# Substitutions in a minibinder against a TonB C-terminal domain-containing protein

The target is a TonB C-terminal domain-containing protein from Chiayiivirga flava.

Target sequence: MRRVLPFLLPLALAGCAATPDTPDARSGQVGVREVTAGISGEARMVLAANETFAPPLPAPDNALPAYPSALLAQNLPPQAVCVQVGVAEDGSVMGVTPAPTSPDCPALQPPAQPFFASAAAATQRWRFEPAFRCVFDRTPAPNEACGTDGTHEVPQAVSLVYRFVFEQVDGRGSVRVGD

Starting binder sequence: RYRLDALVFFDIDNLRFFVYLYFYYDDDDDVYKLFIIILILDDDTGDYILFSYQFPLPDGFDPDDIDVTIKFYDGDGDEYELEIDGDDVKLRKL

Predicted complex (target, then binder):
Amino acid sequence: MRRVLPFLLPLALAGCAATPDTPDARSGQVGVREVTAGISGEARMVLAANETFAPPLPAPDNALPAYPSALLAQNLPPQAVCVQVGVAEDGSVMGVTPAPTSPDCPALQPPAQPFFASAAAATQRWRFEPAFRCVFDRTPAPNEACGTDGTHEVPQAVSLVYRFVFEQVDGRGSVRVGD
Amino acid sequence: RYRLDALVFFDIDNLRFFVYLYFYYDDDDDVYKLFIIILILDDDTGDYILFSYQFPLPDGFDPDDIDVTIKFYDGDGDEYELEIDGDDVKLRKL
């Protein structure tokens, strides 16, 4: 598989892959992730009755991790690592830690450390359009998007988990986000 | 720039689900991309899960041609299916 789409997007590592009966380019695998309370400051979210939420959006120039060059000679099978990314209220990355253990995110073991280090180095430089709560001067519809009429934005720090798959194609390294 | 195309709400059991559909033009790949973001929120605990999925779109893609099925799990391991067919967005617990 070619590293065809250097997605700058933070794909959630949580969720199960979608596997339709008729495969097409729009189907994908979605992993399930766990979110721990208390990650890096304000990780929890409470929406008041007059609030809606706008999620964080990755900057288009966020780079994927590099395959550790020193390990290419070992011809390793695909390596999956998960990182937990704290996204601050200004859209900057506050910190990157190993993700909580889950079926999609095994506990980080010493041999995977170089892959985690590569993923952490890349994601530490990522930027996001910040997440925010949209506060209305009335009770909005539950799915009402943020607008200018009687609203204001309150930035919201969030925690995201990314799963990266490092693999080689013909002795080259590649990295995928998600499955 | 991201452009929010749709925001859909579901209330299943003790959880609130928000589904966001964004369009984004990627200058590097010269292609539009569709972002699907799912928020699962438990208001009692403040726990939440965010999923995101990115799909490249061919030039001239019509949003009415969207046909996507996504399966995912909540924090307790319960499975859900999201279907997007043009403007019709459905979420069900499996």

None of these binders has been made or assayed; every structure and binding effect is a prediction.

## Phe9Ile/Ile49Gln

The mutant Phe9Ile/Ile49Gln is expected to bind more strongly than the starting design and becomes the incumbent. Binder Phe9 lies against target Pro142 and Asn143. Ile9 keeps only Asn143, taking over a backbone hydrogen bond from binder Leu7. Gln49 gives up Ile49's contact with target Val35, and as the binder shifts, its Leu50 reaches target Pro56. The gain may reflect this repositioning, but neither substitution can be credited alone.

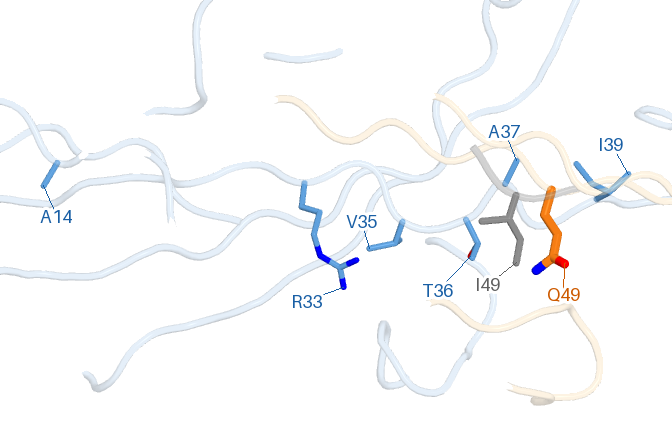
Ile49Gln near target Val35, Thr36 and Ala37, with the old side chain in gray, the new one in orange and target residues in blue. Dashes in these pictures mark polar contacts in a single prediction; a bond that most other predictions lack is treated as absent in the text.

## Tyr2Ile/Tyr48Ile

Tyr2Ile/Tyr48Ile scores far below the incumbent. Binder Tyr2, in a loop, touches target Leu57 and hydrogen-bonds to the Pro58 backbone. Tyr48, on the binder's fourth strand, spans target Ala43, Arg44, Met45 and Val158 and bonds to the Ser159 backbone. Isoleucine has neither tyrosine's reach nor its hydroxyl, so either loss could explain why no reliable complex is predicted.

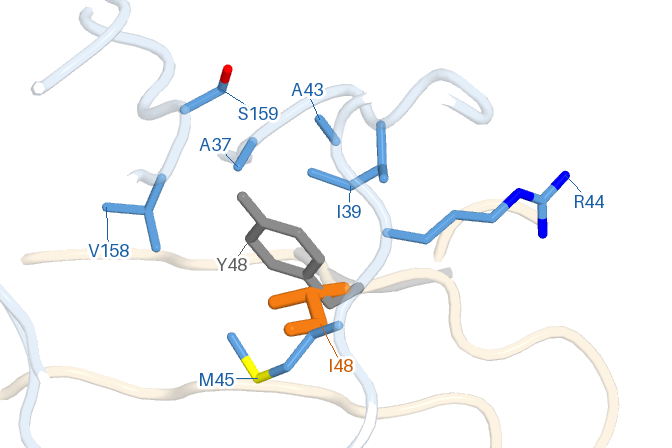
Tyr48Ile overlaid on the incumbent's pose, near target Arg44, Met45 and Ser159.

## Phe35Ile/Phe51His

With Phe35Ile/Phe51His, predicted binding is about the same, and the incumbent stays. Binder Phe35 rests on target Pro58, a contact the shorter isoleucine loses as the binder shifts. Neither residue at binder position 51 engages the target consistently. Both rings appear dispensable in this design.

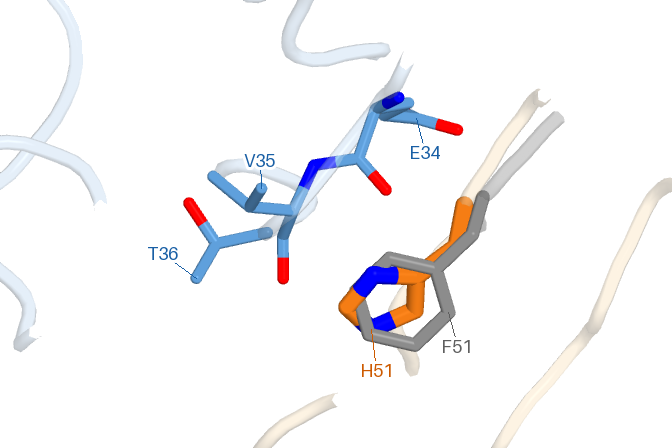
Phe51His beside target Glu34, Val35 and Thr36.

## Ser52Arg/Tyr73Lys

Ser52Arg/Tyr73Lys is expected to be a much weaker binder. Binder Ser52 has no lasting target contact, while Tyr73 leans on target Pro103. The mutant cannot be placed with confidence. A bulky arginine may not fit, or the ring may be missed; this pair cannot distinguish the two.

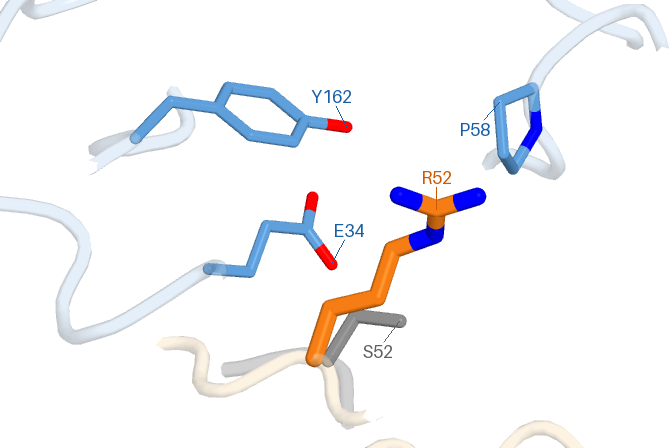
Ser52Arg overlaid on the incumbent's pose, with target Glu34, Pro58 and Tyr162.

## Tyr20His/Pro63Met

Tyr20His/Pro63Met scores level with the incumbent and is not kept. Like Tyr20, binder His20 hydrogen-bonds to the backbone of target Phe53 and sits against Phe53 and Pro55. Histidine also combines a flat ring with a hydrogen-bond donor, which probably lets it stand in. Binder position 63 has no stable contact before or after, and a shift lets Tyr2 lean on target Pro58.

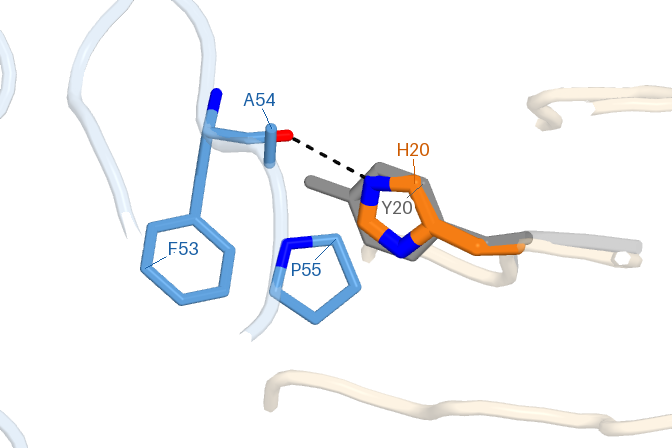
Tyr20His beside target Phe53, Ala54 and Pro55.

## Tyr48Lys/Asp64Glu

Predicted binding is far weaker for Tyr48Lys/Asp64Glu, which yields no dependable complex. Lysine replaces binder Tyr48's broad ring with a flexible, positive chain where target Arg44 and Met45 lie, a plausible mismatch. Binder Asp64 has a main-chain hydrogen bond to target Arg2, which glutamate could in principle keep. Position 48 is thus the likelier cause.

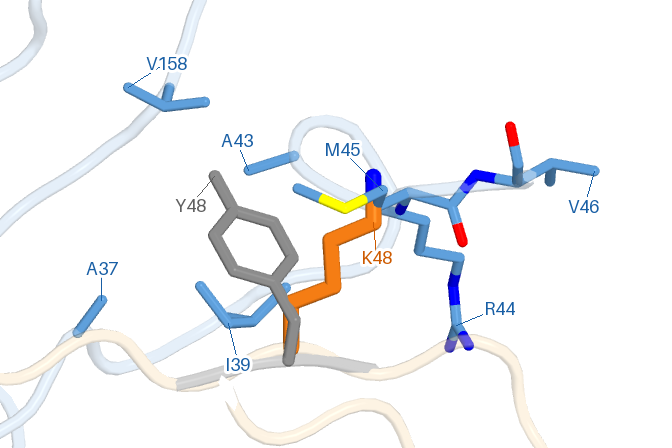
Tyr48Lys overlaid on the incumbent's pose, near target Arg44, Met45 and Val158.

## Leu50Phe/Tyr53Lys

Leu50Phe/Tyr53Lys is expected to help, and both substitutions pass into the new incumbent. Binder Leu50 touches target Pro56 and Leu160. The larger Phe50 adds Phe53, Pro55 and Val158, plus a main-chain hydrogen bond with Ala37. The binder also shifts, bringing its Phe35 to target Leu57 and its Gln49 to Gly38. Binder position 53 only grazes the target with either residue, so better filling of the hydrophobic patch is the likely, though not isolated, explanation.

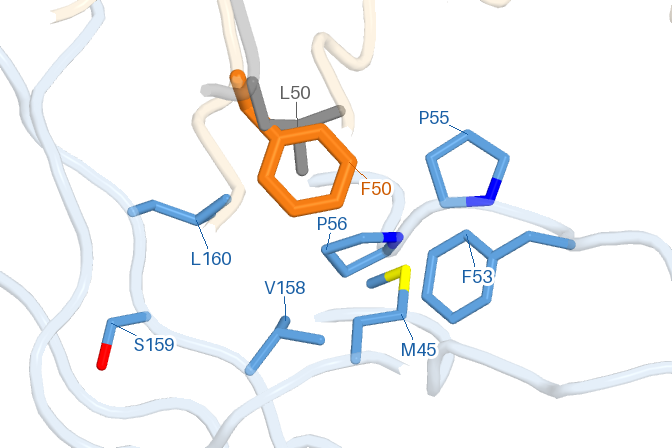
Leu50Phe among target Phe53, Pro55, Pro56, Val158 and Leu160.

## Val8Ile/Tyr48Glu

Val8Ile/Tyr48Glu falls far below the incumbent in predicted binding. Binder Tyr48, which now also engages target Ser40, gives way to a glutamate that holds only Met45. The hydrogen bonds to Ser40 and Ser159 vanish, and no salt bridge to Arg44 appears. Binder position 8 loses just a marginal contact with target Asn143, and Leu7 slips off Ala145. The missing tyrosine probably accounts for most of the drop.

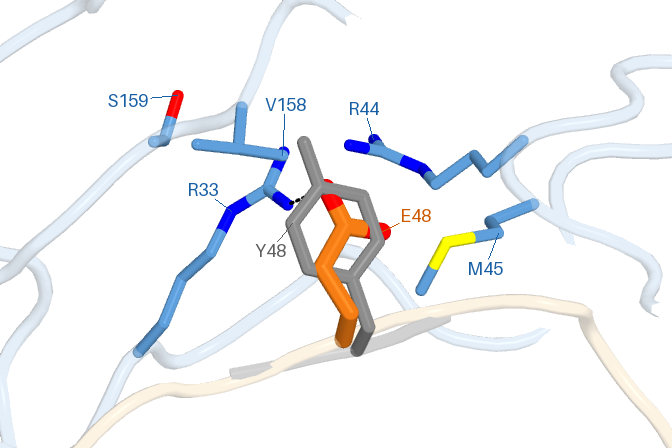
Tyr48Glu near target Arg44, Met45 and Ser159, with the incumbent overlaid on the mutant's pose.

## Phe50Gln/Lys53Tyr

Phe50Gln/Lys53Tyr is expected to hurt badly. Binder Gln50 merely brushes the patch that Phe50 fills and loses the bond to target Ala37. The binder moves, and its Leu7, Tyr22 and Gln49 lose contacts too. Tyr53 restores a residue present in earlier incumbents and scarcely meets the target, so the likely problem is a polar amide facing a nonpolar surface.

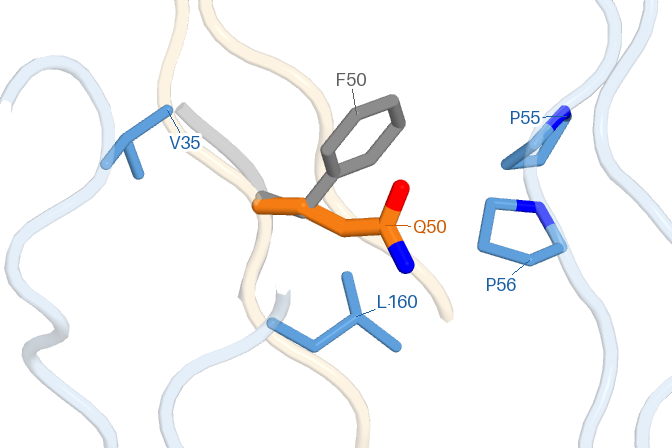
Phe50Gln near target Pro55, Pro56 and Leu160, with the incumbent overlaid on the mutant's pose.

## Tyr2Arg/Leu39His

For Tyr2Arg/Leu39His, predicted binding is much weaker and the placement is uncertain. Binder Tyr2 covers target Leu57 and Pro58, while Leu39, on the third strand, meets target Met45 and Phe53. Both substitutions bring more polar groups to hydrophobic partners, and either could be responsible.

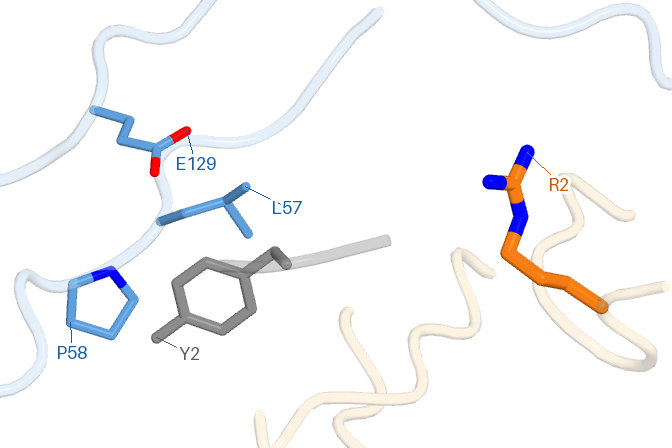
Tyr2Arg overlaid on the incumbent's pose, with target Leu57, Pro58 and Glu129.

## Leu7Phe/Phe18Pro

Leu7Phe/Phe18Pro scores far lower than the incumbent, with no trustworthy bound structure. Binder Leu7 contacts target Ala145, and Phe18 contacts Leu47. Proline removes a ring and a backbone NH from the binder's second strand, so it may damage the sheet itself. Crowding by Phe7 is also possible.

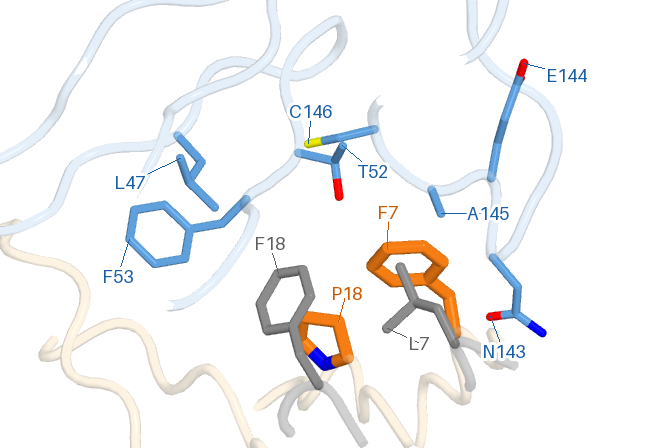
Leu7Phe/Phe18Pro overlaid on the incumbent's pose, with target Leu47, Phe53 and Ala145.

## Tyr20Val/Gly77Leu

A much weaker binder is expected from Tyr20Val/Gly77Leu, whose position on the target is unresolved. Unlike histidine, valine at binder position 20 offers neither a ring for target Phe53 and Pro55 nor a side-chain hydrogen bond. Leu77 also adds bulk where binder Gly77 skims target Pro103, so the cause remains ambiguous.

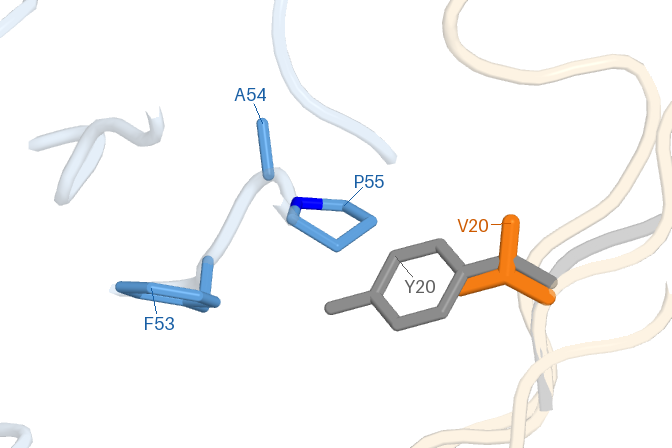
Tyr20Val overlaid on the incumbent's pose, beside target Phe53, Ala54 and Pro55.

## Leu39Trp/Asp44Glu

Leu39Trp/Asp44Glu is expected to hurt severely, and no credible complex emerges. Binder Asp44 sits in a loop without a regular target partner, and glutamate is a conservative replacement. That points to Trp39, which may be too large for the space Leu39 occupies beside target Met45 and Phe53.

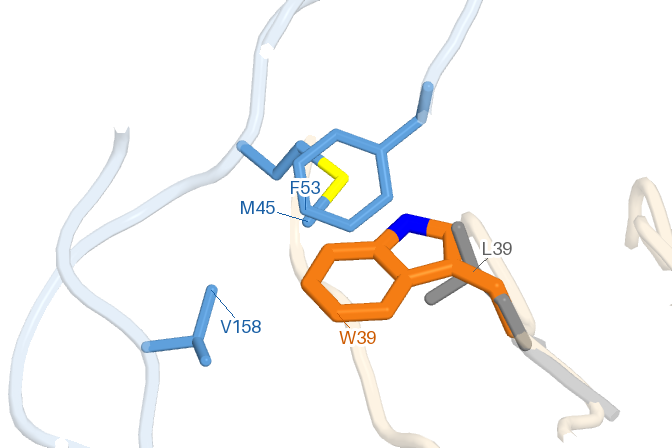
Leu39Trp overlaid on the incumbent's pose, with target Met45, Phe53 and Val158.

## Leu7Thr/Tyr73Lys

Leu7Thr/Tyr73Lys leaves predicted binding essentially unchanged, so the incumbent remains. Binder position 7 trades target Ala145 for Asn143, taking the backbone hydrogen bond from Ile9, which now meets Pro142. Binder position 73 trades target Pro103 and Asp104 for Val32, and Gln49 leaves Gly38. These contacts seem exchangeable. Tolerance of Lys73 here suggests that Arg52 drove the earlier Ser52Arg/Tyr73Lys loss, although the background differs.

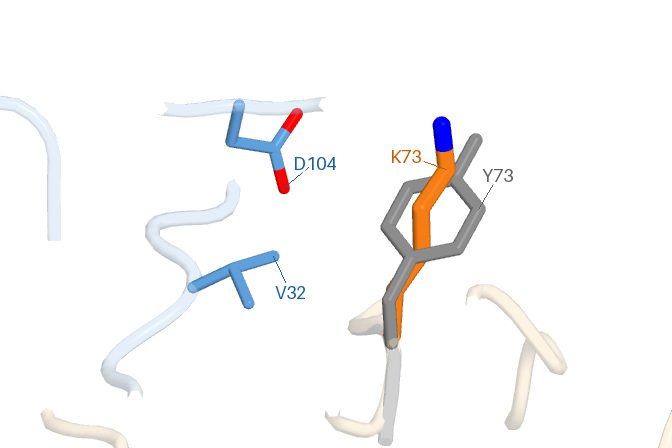
Tyr73Lys with target Val32 and Asp104, with the incumbent overlaid on the mutant's pose.

## Leu41Tyr/Gly77Phe

Leu41Tyr/Gly77Phe scores far below the incumbent. Binder Tyr41 keeps Leu41's contacts with target Met45 and Leu47 and adds hydrogen bonds to their backbone, while Phe77 loses Gly77's slight contact with target Pro103. The binder adopts a different pose, and the local contacts do not explain the drop. Extra hydrogen bonds alone do not guarantee a better design.

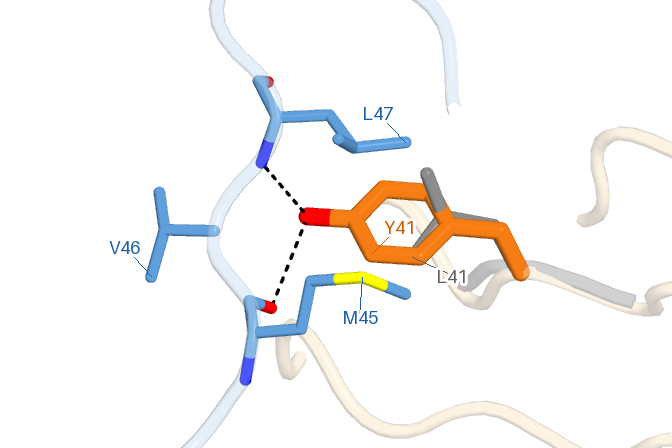
Leu41Tyr near target Met45, Val46 and Leu47, with the incumbent overlaid on the mutant's pose.

## Leu39Arg/Phe50Leu

Predicted binding weakens sharply with Leu39Arg/Phe50Leu, and the complex cannot be modelled reliably. Binder Leu50 presumably gives back Phe50's wider coverage, but earlier incumbents dock with leucine there. Binder Arg39 is the greater suspect, since it puts a long, charged side chain beside nonpolar target Met45 and Phe53.

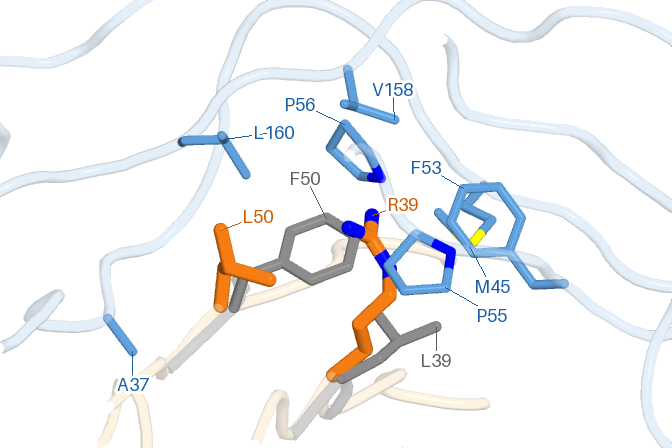
Leu39Arg/Phe50Leu overlaid on the incumbent's pose, with target Met45, Phe53, Pro55 and Leu160.

## Ile9Leu/Ser52Gly

Ile9Leu/Ser52Gly is expected to be a far weaker binder, with no well-defined placement. Binder Ile9 has a backbone hydrogen bond to target Asn143, and Ser52 only skirts target Arg33, Glu34 and Val35. These contacts do not account for the loss. Both substitutions lower strand propensity, glycine especially, so the binder's sheet may suffer.

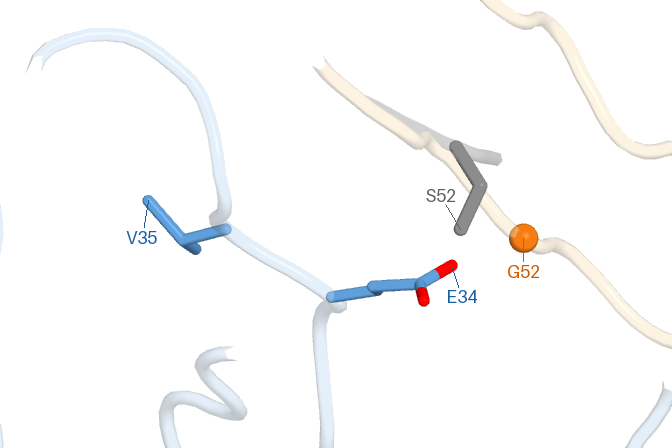
Ser52Gly beside target Glu34 and Val35.

## The final design

The best design is the Leu50Phe/Tyr53Lys mutant, which also carries Phe9Ile/Ile49Gln. Its predicted binding is far stronger than the starting design's, and its interface is modelled with confidence.

Final binder sequence: RYRLDALVIFDIDNLRFFVYLYFYYDDDDDVYKLFIIILILDDDTGDYQFFSKQFPLPDGFDPDDIDVTIKFYDGDGDEYELEIDGDDVKLRKL

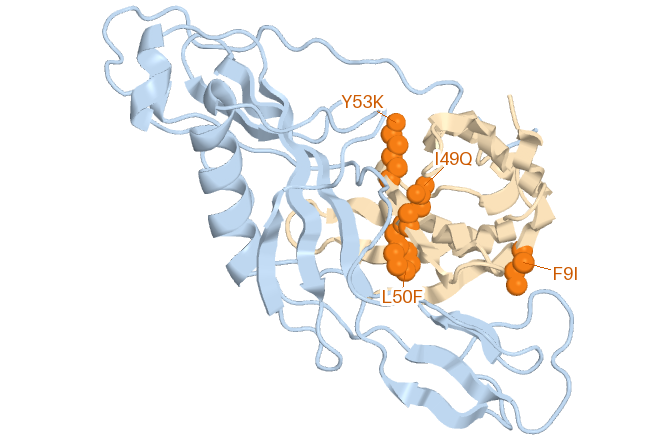
The final complex, with the target in pale blue, the binder in pale orange and side chains that differ from the start as orange spheres.

## What this target wants from a binder

Because the substitutions come in pairs, preferences at single positions are inferences. The predictions favor a sheet that presents aromatic and aliphatic side chains to target Met45, Leu47, Phe53 to Pro58, Val158 and Leu160. The best-supported anchors are on the binder's fourth strand: Tyr48, whose ring spans target Ala43 to Met45 while it bonds to the Ser159 backbone, and Phe50, which fills the patch between target Phe53 and Leu160.

Binder position 39 appears to need a medium-sized hydrophobic residue such as leucine, and position 20 a hydrogen-bonding ring, either tyrosine or histidine. Binder Tyr2, Phe18 and Leu41 are worth keeping, though the evidence is less direct. Positions 7, 35, 51, 63 and 73 each accept a substitution with little predicted effect.

The predictions disfavor isoleucine or a charged residue at binder position 48, glutamine at 50, and polar or oversized side chains at 39. They also argue for avoiding proline at 18, arginine or glycine at 52, and bulky replacements for Gly77.